# Side-chain replacements in an antibody Fv against a type II secretion system chaperone protein

A helical surface that mixes charged side chains with exposed leucines poses a double problem: a binder must cover the hydrocarbon while compensating the polar groups for the water they lose. The type II secretion system chaperone protein presented such a site to an antibody Fv. All structures and binding outcomes here were computational estimates, and none was measured.

Target sequence: MTQIYDASPKELAAMAQRYLRDGILSRATYCYERLMYLGCLRRTGYLRLALVYTKQGKDNAAERVLNRYRAIYKY

Starting design: VH: QVQLQESGPGLVAPSQSLSITCTVSGFSLTSYAVNWVRQPPGKGLEWLGMIFSDGNTYYNSALKSRLSISKDNSKSQVFLKMNSLHTDDTARYYCARKDRGIMLYWGQGTTVTVSS VL: DIVLTQSPASLSASVGETVTITCRASGNVDDVLAWYQQKQGKSPQLLVYYASRLADGVPSRFSGSGSGTQYSLKINSLQPDDFGSYYCQHSYYLTSTFGGGTKLEIK

The two are predicted to dock like this:
């Protein structure tokens, strides 16, 4: 957890993808949420965060992120 | 025990409206989304739409203009309405609970025939 | 909208054979893909979720695999109880879609 707190946006994006691949959903969530807070979450990152929420049964959080995605990208 | 059960009109005339009720038990509609799916005789599954726990609805784009999904949380009921019926709307209609992106719990389905 | 294309549409096989059903997505579905079995006159039942996870109570002779846009369901040592229809499904873009289905007939 200490390395996650100090990670740059580039490092957070790489870590998020690795945690998601490895099924470490709580750490993937932190990284994607941190990227979103920093304004550094890219288009695919919104879809990945929705996926992480869905896998955790957090359907309302996934819905909110997907609606934010649609509003930003007119999807 | 999680259960869903559909009830509908059986036989409906073309150009009329279809109304189906999904009654749920063993869970709260304030905690789970519910999907509607249909299956014409001898054909595949077609997703119609869903209603989220917060009441927001999402629909199959091809059918969106004719569909309405609503619910009554206190009665544990989800409602499907479809307007301007055609004979090819004849199908078995299912409701299914959304659970982490999948439809684990399904009702038995109810058959609706659209015929003169 | 994501389109799921299943193949084959129908398949005949003998008891004890191994069969494979494929599902191709028109875009990346990030392993959010489920497989359902439907027996005649019954509701669909979940077999596999997230591409490769077996649902509770599903025999280990069923397996799912794939990533990105291409996914497969494999049934080892086919049993008489396995005949029926199989559907792939994707559901995380606020909508859902099913593949066209595969009818499995046992010779």

Residues were numbered sequentially along each chain. Initially, heavy-chain CDR-H2 faced the target's D59, N60, E63 and N67, while the light chain reached its L47, R48, L51, K55, L66 and R70. Each mutant was made from, and compared with, the running best.

## Heavy-chain N56→S

Swapping in heavy-chain N56→S was predicted to leave a weaker binder. The asparagine had hydrogen-bonded to target E63, and the mutant could not be placed reliably. Serine may have been too short to reach E63 in this arrangement.

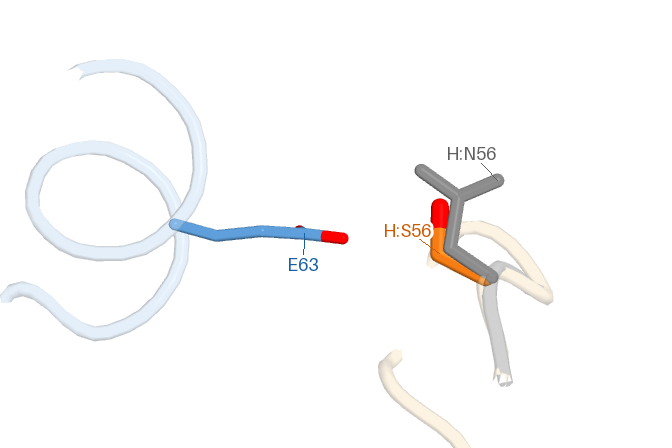
Heavy-chain N56→S laid onto the earlier pose near target E63, with the old side chain gray, the new one orange and target residues blue. Throughout, dashed lines are the polar contacts of just the one model drawn; the discussion ignores those that don't recur across predictions.

## Light-chain Y50→W

With light-chain Y50→W, the modelled Fv held the target far more firmly and became the running best. Both CDR-L2 rings lay against target K55, but that lysine now also met heavy-chain R100 and formed a salt bridge with light-chain D31. In this pose, the larger indole may have positioned it for those partners.

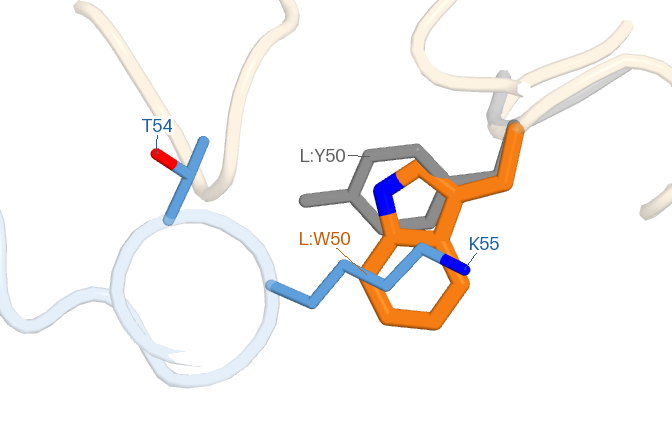
Light-chain Y50→W beside target T54 and K55.

## Heavy-chain A33→P/Y58→F

Introducing heavy-chain A33→P/Y58→F brought a large decline in predicted binding. A33, in CDR-H1, had grazed target D59, while Y58, in CDR-H2, had rested on target E63 and hydrogen-bonded to it. Phenylalanine lacked the necessary hydroxyl, but no dependable structure emerged, and neither replacement could be blamed individually.

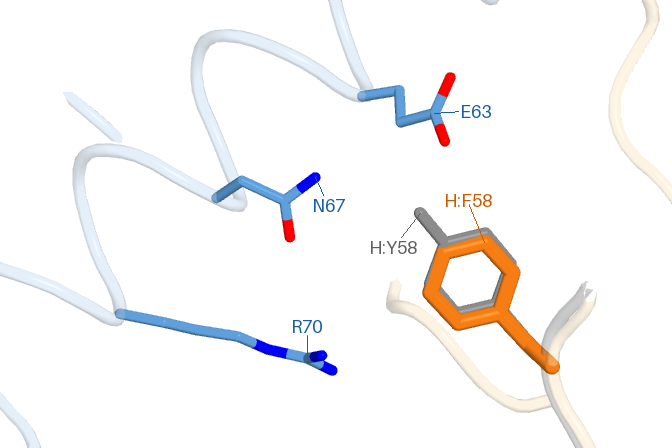
Heavy-chain Y58→F laid onto the earlier pose near target E63, N67 and R70.

## Heavy-chain D54→L

Swapping in heavy-chain D54→L left a weaker predicted binder. Leucine removed a negative charge near target E63, lay against N60, E63 and R64, and bonded to E63 through its backbone. Heavy-chain F52 traded target D59 for L66, and heavy-chain S53 gained bonds to E63. However, heavy-chain Y58 lost its hold on that glutamate, which may have outweighed the gains.

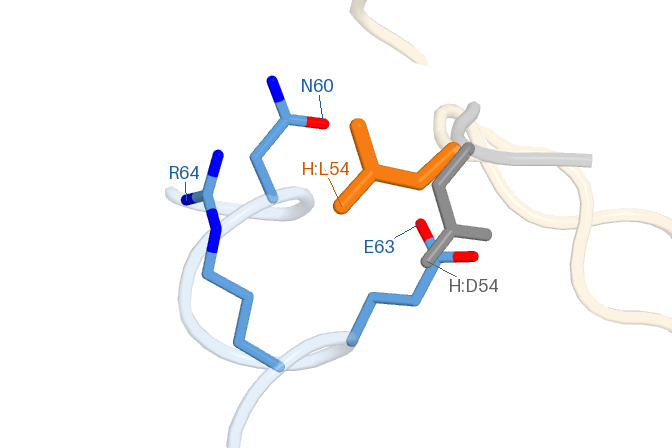
Heavy-chain D54→L near target N60, E63 and R64, with the old binder laid onto the new pose.

## Heavy-chain F52→Y/Y58→F

With heavy-chain F52→Y/Y58→F, the Fv was expected to hold the target far less firmly. F52 had covered target D59 and E63, and Y58 had bonded to E63. The pair effectively moved a hydroxyl between rings, but the resulting contacts were too uncertain to interpret.

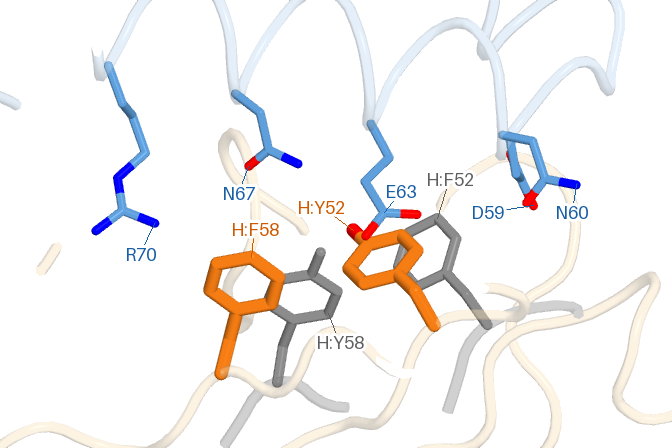
Heavy-chain F52→Y/Y58→F with target D59, N60, E63, N67 and R70.

## Heavy-chain A33→G/D54→T/R100→K and light-chain L94→S

Introducing heavy-chain A33→G/D54→T/R100→K and light-chain L94→S gave a steep decline in computed binding. Threonine hydrogen-bonded to target E63, glycine made no lasting contact, and the CDR-H3 lysine kept target K55 while exchanging Q56 for G57. In CDR-L3, leucine had covered target E63, L66 and R70, whereas serine only brushed R70. Light-chain Y93 gained target L66, but light-chain D31 lost its salt bridge. Reduced packing and charge pairing plausibly both contributed.

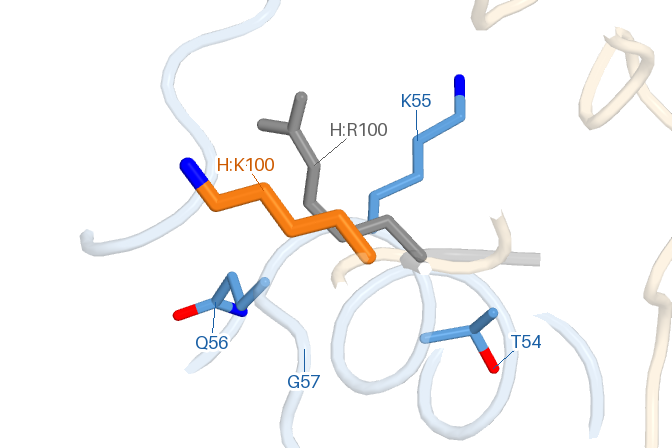
Heavy-chain R100→K beside target T54, K55, Q56 and G57.

## Heavy-chain F52→Y/N56→S

Swapping in heavy-chain F52→Y/N56→S was predicted to leave a much weaker binder. Both original residues had leaned on target E63, with N56 also donating a hydrogen bond. The mutant found no convincing orientation, so disruption around E63 remained a conjecture.

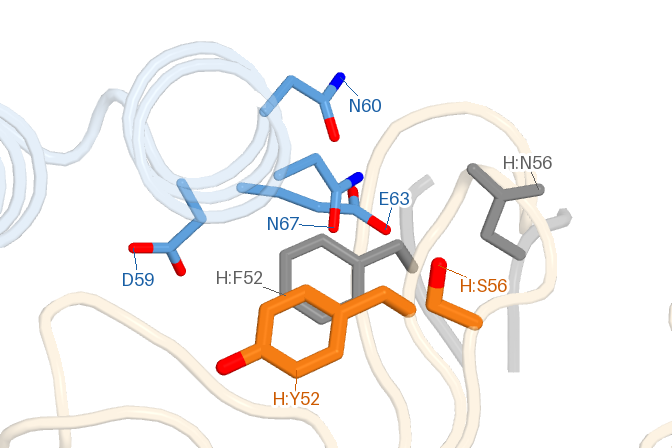
Heavy-chain F52→Y/N56→S with target D59, N60, E63 and N67.

## Heavy-chain Y58→F

With heavy-chain Y58→F alone, the modelled Fv held the target far less firmly. The ring lost its hydrogen bond and most of its contact with target E63, and the bridge from light-chain D31 to target K55 disappeared. The hydroxyl appeared important while E63 was its partner.

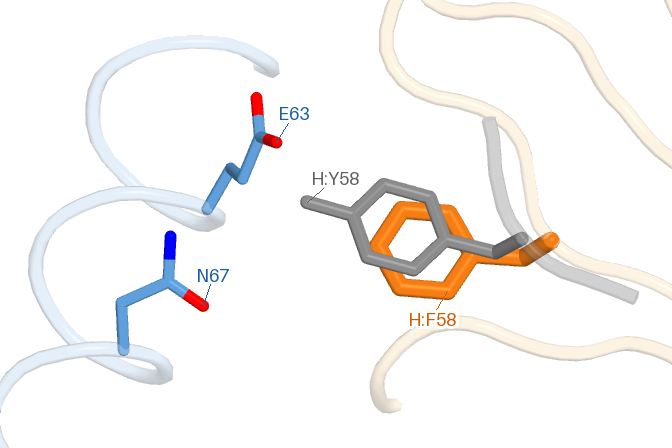
Heavy-chain Y58→F beside target E63 and N67.

## Heavy-chain F52→Y

Introducing heavy-chain F52→Y alone produced a decline in predicted binding. Tyrosine covered target D59 and E63 just as phenylalanine had, so the contacts did not explain the loss.

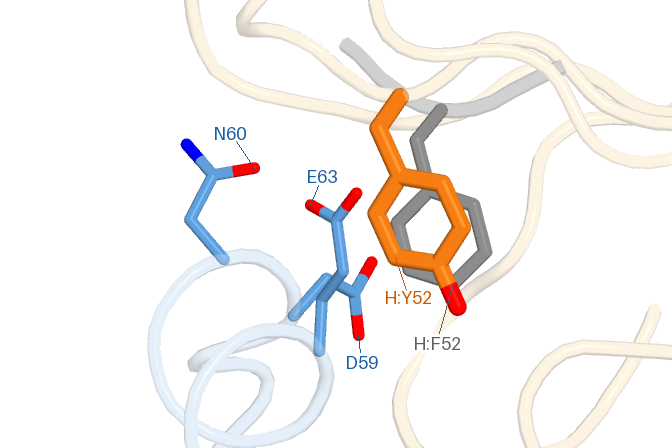
Heavy-chain F52→Y near target D59, N60 and E63.

## Heavy-chain A33→P

Swapping in heavy-chain A33→P left a binder predicted to be about equally good. Proline's ring rested against target D59, which alanine had scarcely reached, but the added contact brought no evident benefit. The running best still carried only light-chain Y50→W.

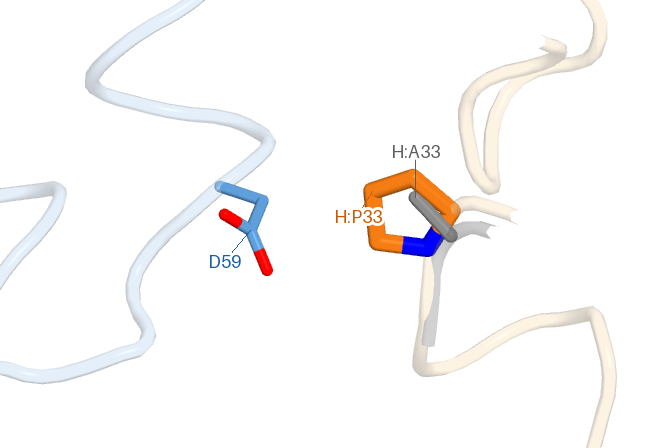
Heavy-chain A33→P beside target D59.

## Heavy-chain A33→P/F52→Y/D54→L/N56→S

With heavy-chain A33→P/F52→Y/D54→L/N56→S, the Fv was computed to hold the target more firmly, and all four replacements were carried forward. The pose shifted. P33 met target D59, Y52 lay on target E63 and L66, and L54 replaced the repulsive aspartate with packing against target N60, E63 and R64. S56 hydrogen-bonded to target E63 and N67, and the backbones of heavy-chain L54, G55 and S56 also bonded to E63.

Heavy-chain Y58 left E63 for target N67 and R70, and the heavy-chain T57 backbone engaged R70, although light-chain D31 lost its salt bridge. None of these replacements had helped alone, so they probably cooperated, letting the loop's backbone cradle the glutamate.

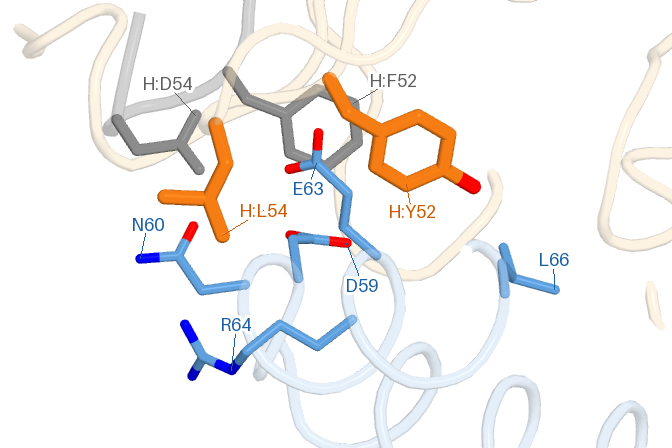
Heavy-chain F52→Y/D54→L with target D59, N60, E63, R64 and L66.

## Heavy-chain Y58→F and light-chain W50→Y

Introducing heavy-chain Y58→F and light-chain W50→Y brought an improvement in predicted binding and a new running best. F58 gave up the hydrogen bond to target N67, kept R70 and gained L66, a suitable neighbour for a nonpolar ring. The restored tyrosine lay on target K55, as tryptophan had.

Neither replacement could be credited alone. The shifted pose had plausibly made the hydroxyl dispensable because it no longer served E63, and the salt bridge that arrived with tryptophan was already gone.

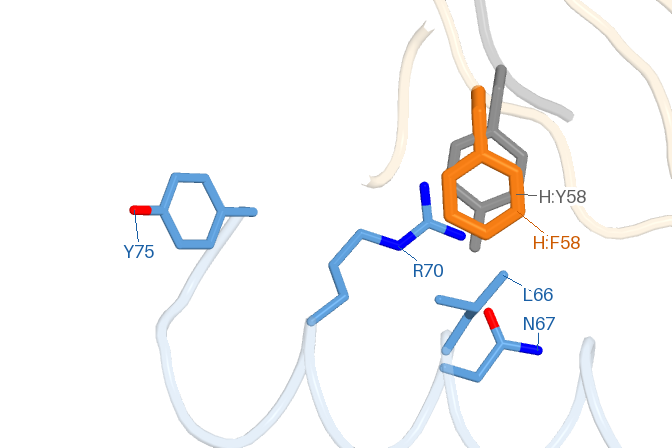
Heavy-chain Y58→F among target L66, N67, R70 and Y75.

## Heavy-chain Y52→N and light-chain Y93→V

Swapping in heavy-chain Y52→N and light-chain Y93→V left a far weaker predicted binder. Y52 had covered target E63 and L66, and Y93 had covered target L47. The smaller side chains probably sacrificed that packing, though no trustworthy pose was available to confirm it.

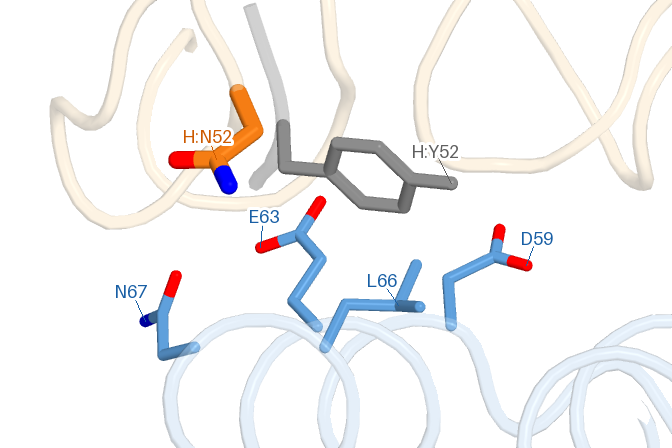
Heavy-chain Y52→N near target D59, E63, L66 and N67.

## Heavy-chain S56→N and light-chain N28→D/Y50→I/Y92→W

With heavy-chain S56→N and light-chain N28→D/Y50→I/Y92→W, the Fv was expected to hold the target much less firmly. S56 had bonded to target E63 and N67, N28 had skimmed target R48, and Y50 had supported target K55. Y92 had covered target R48 and L51 and hydrogen-bonded to the arginine. The mutant's placement was unresolved, leaving the cause open.

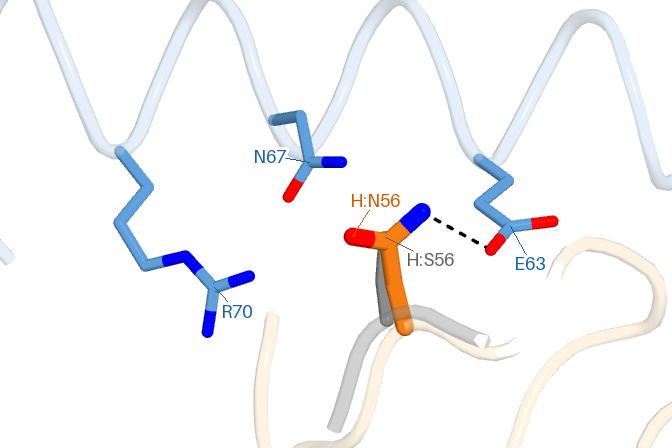
Heavy-chain S56→N beside target E63, N67 and R70.

## Heavy-chain L54→Y and light-chain L94→I

Introducing heavy-chain L54→Y and light-chain L94→I caused a sharp decline in computed binding. L54 had fitted against target N60, E63 and R64, and L94 against target L66, Y69 and Y75. Added bulk or altered branching may have spoiled these fits, but the new complex could not be modelled with confidence.

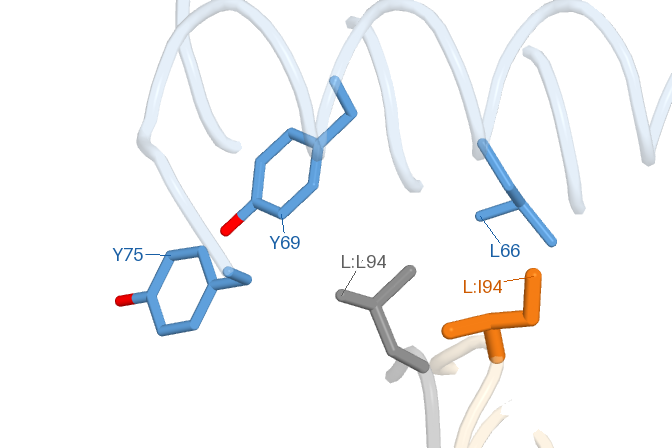
Light-chain L94→I laid onto the earlier pose near target L66, Y69 and Y75.

## Heavy-chain S53→W/T57→Q

Swapping in heavy-chain S53→W/T57→Q was predicted to leave a much weaker binder. Glutamine preserved the backbone bond to target R70, whereas tryptophan lay against target N60 and lost serine's backbone bond to E63. The indole may have distorted the loop, although its effect was not isolated.

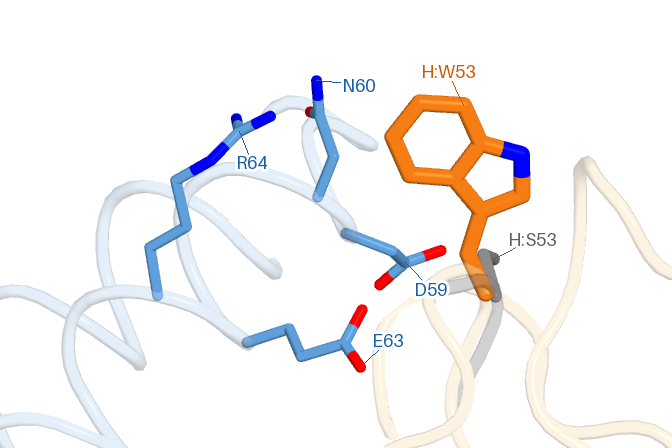
Heavy-chain S53→W with target D59, N60, E63 and R64.

## Heavy-chain Y52→L/L54→M and light-chain Y50→I/Y92→F

With heavy-chain Y52→L/L54→M and light-chain Y50→I/Y92→F, the modelled Fv held the target far less firmly. The replacements removed rings that had covered target E63, L66 and K55, exchanged the leucine beside target R64 for a more flexible chain, and deleted a hydroxyl at target R48. No credible pose showed which mattered.

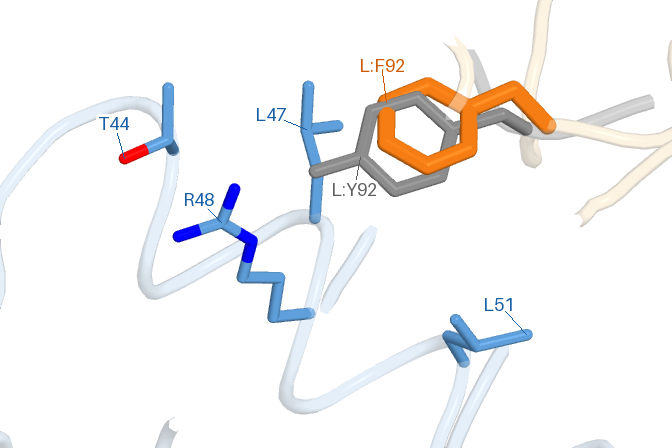
Light-chain Y92→F laid onto the earlier pose near target T44, L47, R48 and L51.

## The resulting design and the target's preferences

The overall best design carried heavy-chain A33→P/F52→Y/D54→L/N56→S/Y58→F with the original light chain. It was predicted to bind far better than the starting design, with moderate confidence in its interface.

Final sequence: VH: QVQLQESGPGLVAPSQSLSITCTVSGFSLTSYPVNWVRQPPGKGLEWLGMIYSLGSTFYNSALKSRLSISKDNSKSQVFLKMNSLHTDDTARYYCARKDRGIMLYWGQGTTVTVSS VL: DIVLTQSPASLSASVGETVTITCRASGNVDDVLAWYQQKQGKSPQLLVYYASRLADGVPSRFSGSGSGTQYSLKINSLQPDDFGSYYCQHSYYLTSTFGGGTKLEIK

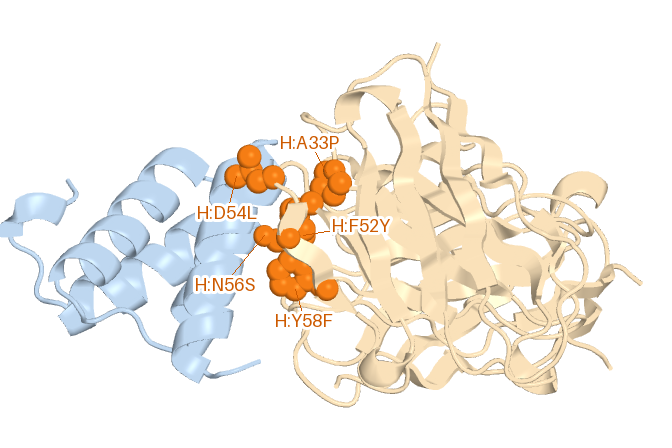
The final complex, with the target pale blue, the binder pale orange and side chains that differ from the start as orange spheres.

The predictions favored a heavy-chain CDR-H2 that surrounded target E63 with backbone hydrogen bonds from positions 53 to 56. This loop had small residues at 53, 55 and 56, leucine at 54, and aromatic rings at 52 and 58 against target L66, with heavy-chain P33 nearby on target D59. These preferences held as a set: tyrosine was favored at heavy-chain 58 while it bonded to E63, and phenylalanine was accommodated only after the pose shifted.

In the light chain, the favored design kept D30 and Y92 as polar partners for target R48, V32 and Y93 over target L51 and L47, an aromatic residue at 50 against target K55, and L94 among target L66, Y69 and Y75. Mutants with several replacements argued, less specifically, against bulk at heavy-chain 53, against losing the rings at heavy-chain 52 or light-chain 50 and 93, and against altering heavy-chain L54 or light-chain Y92 and L94.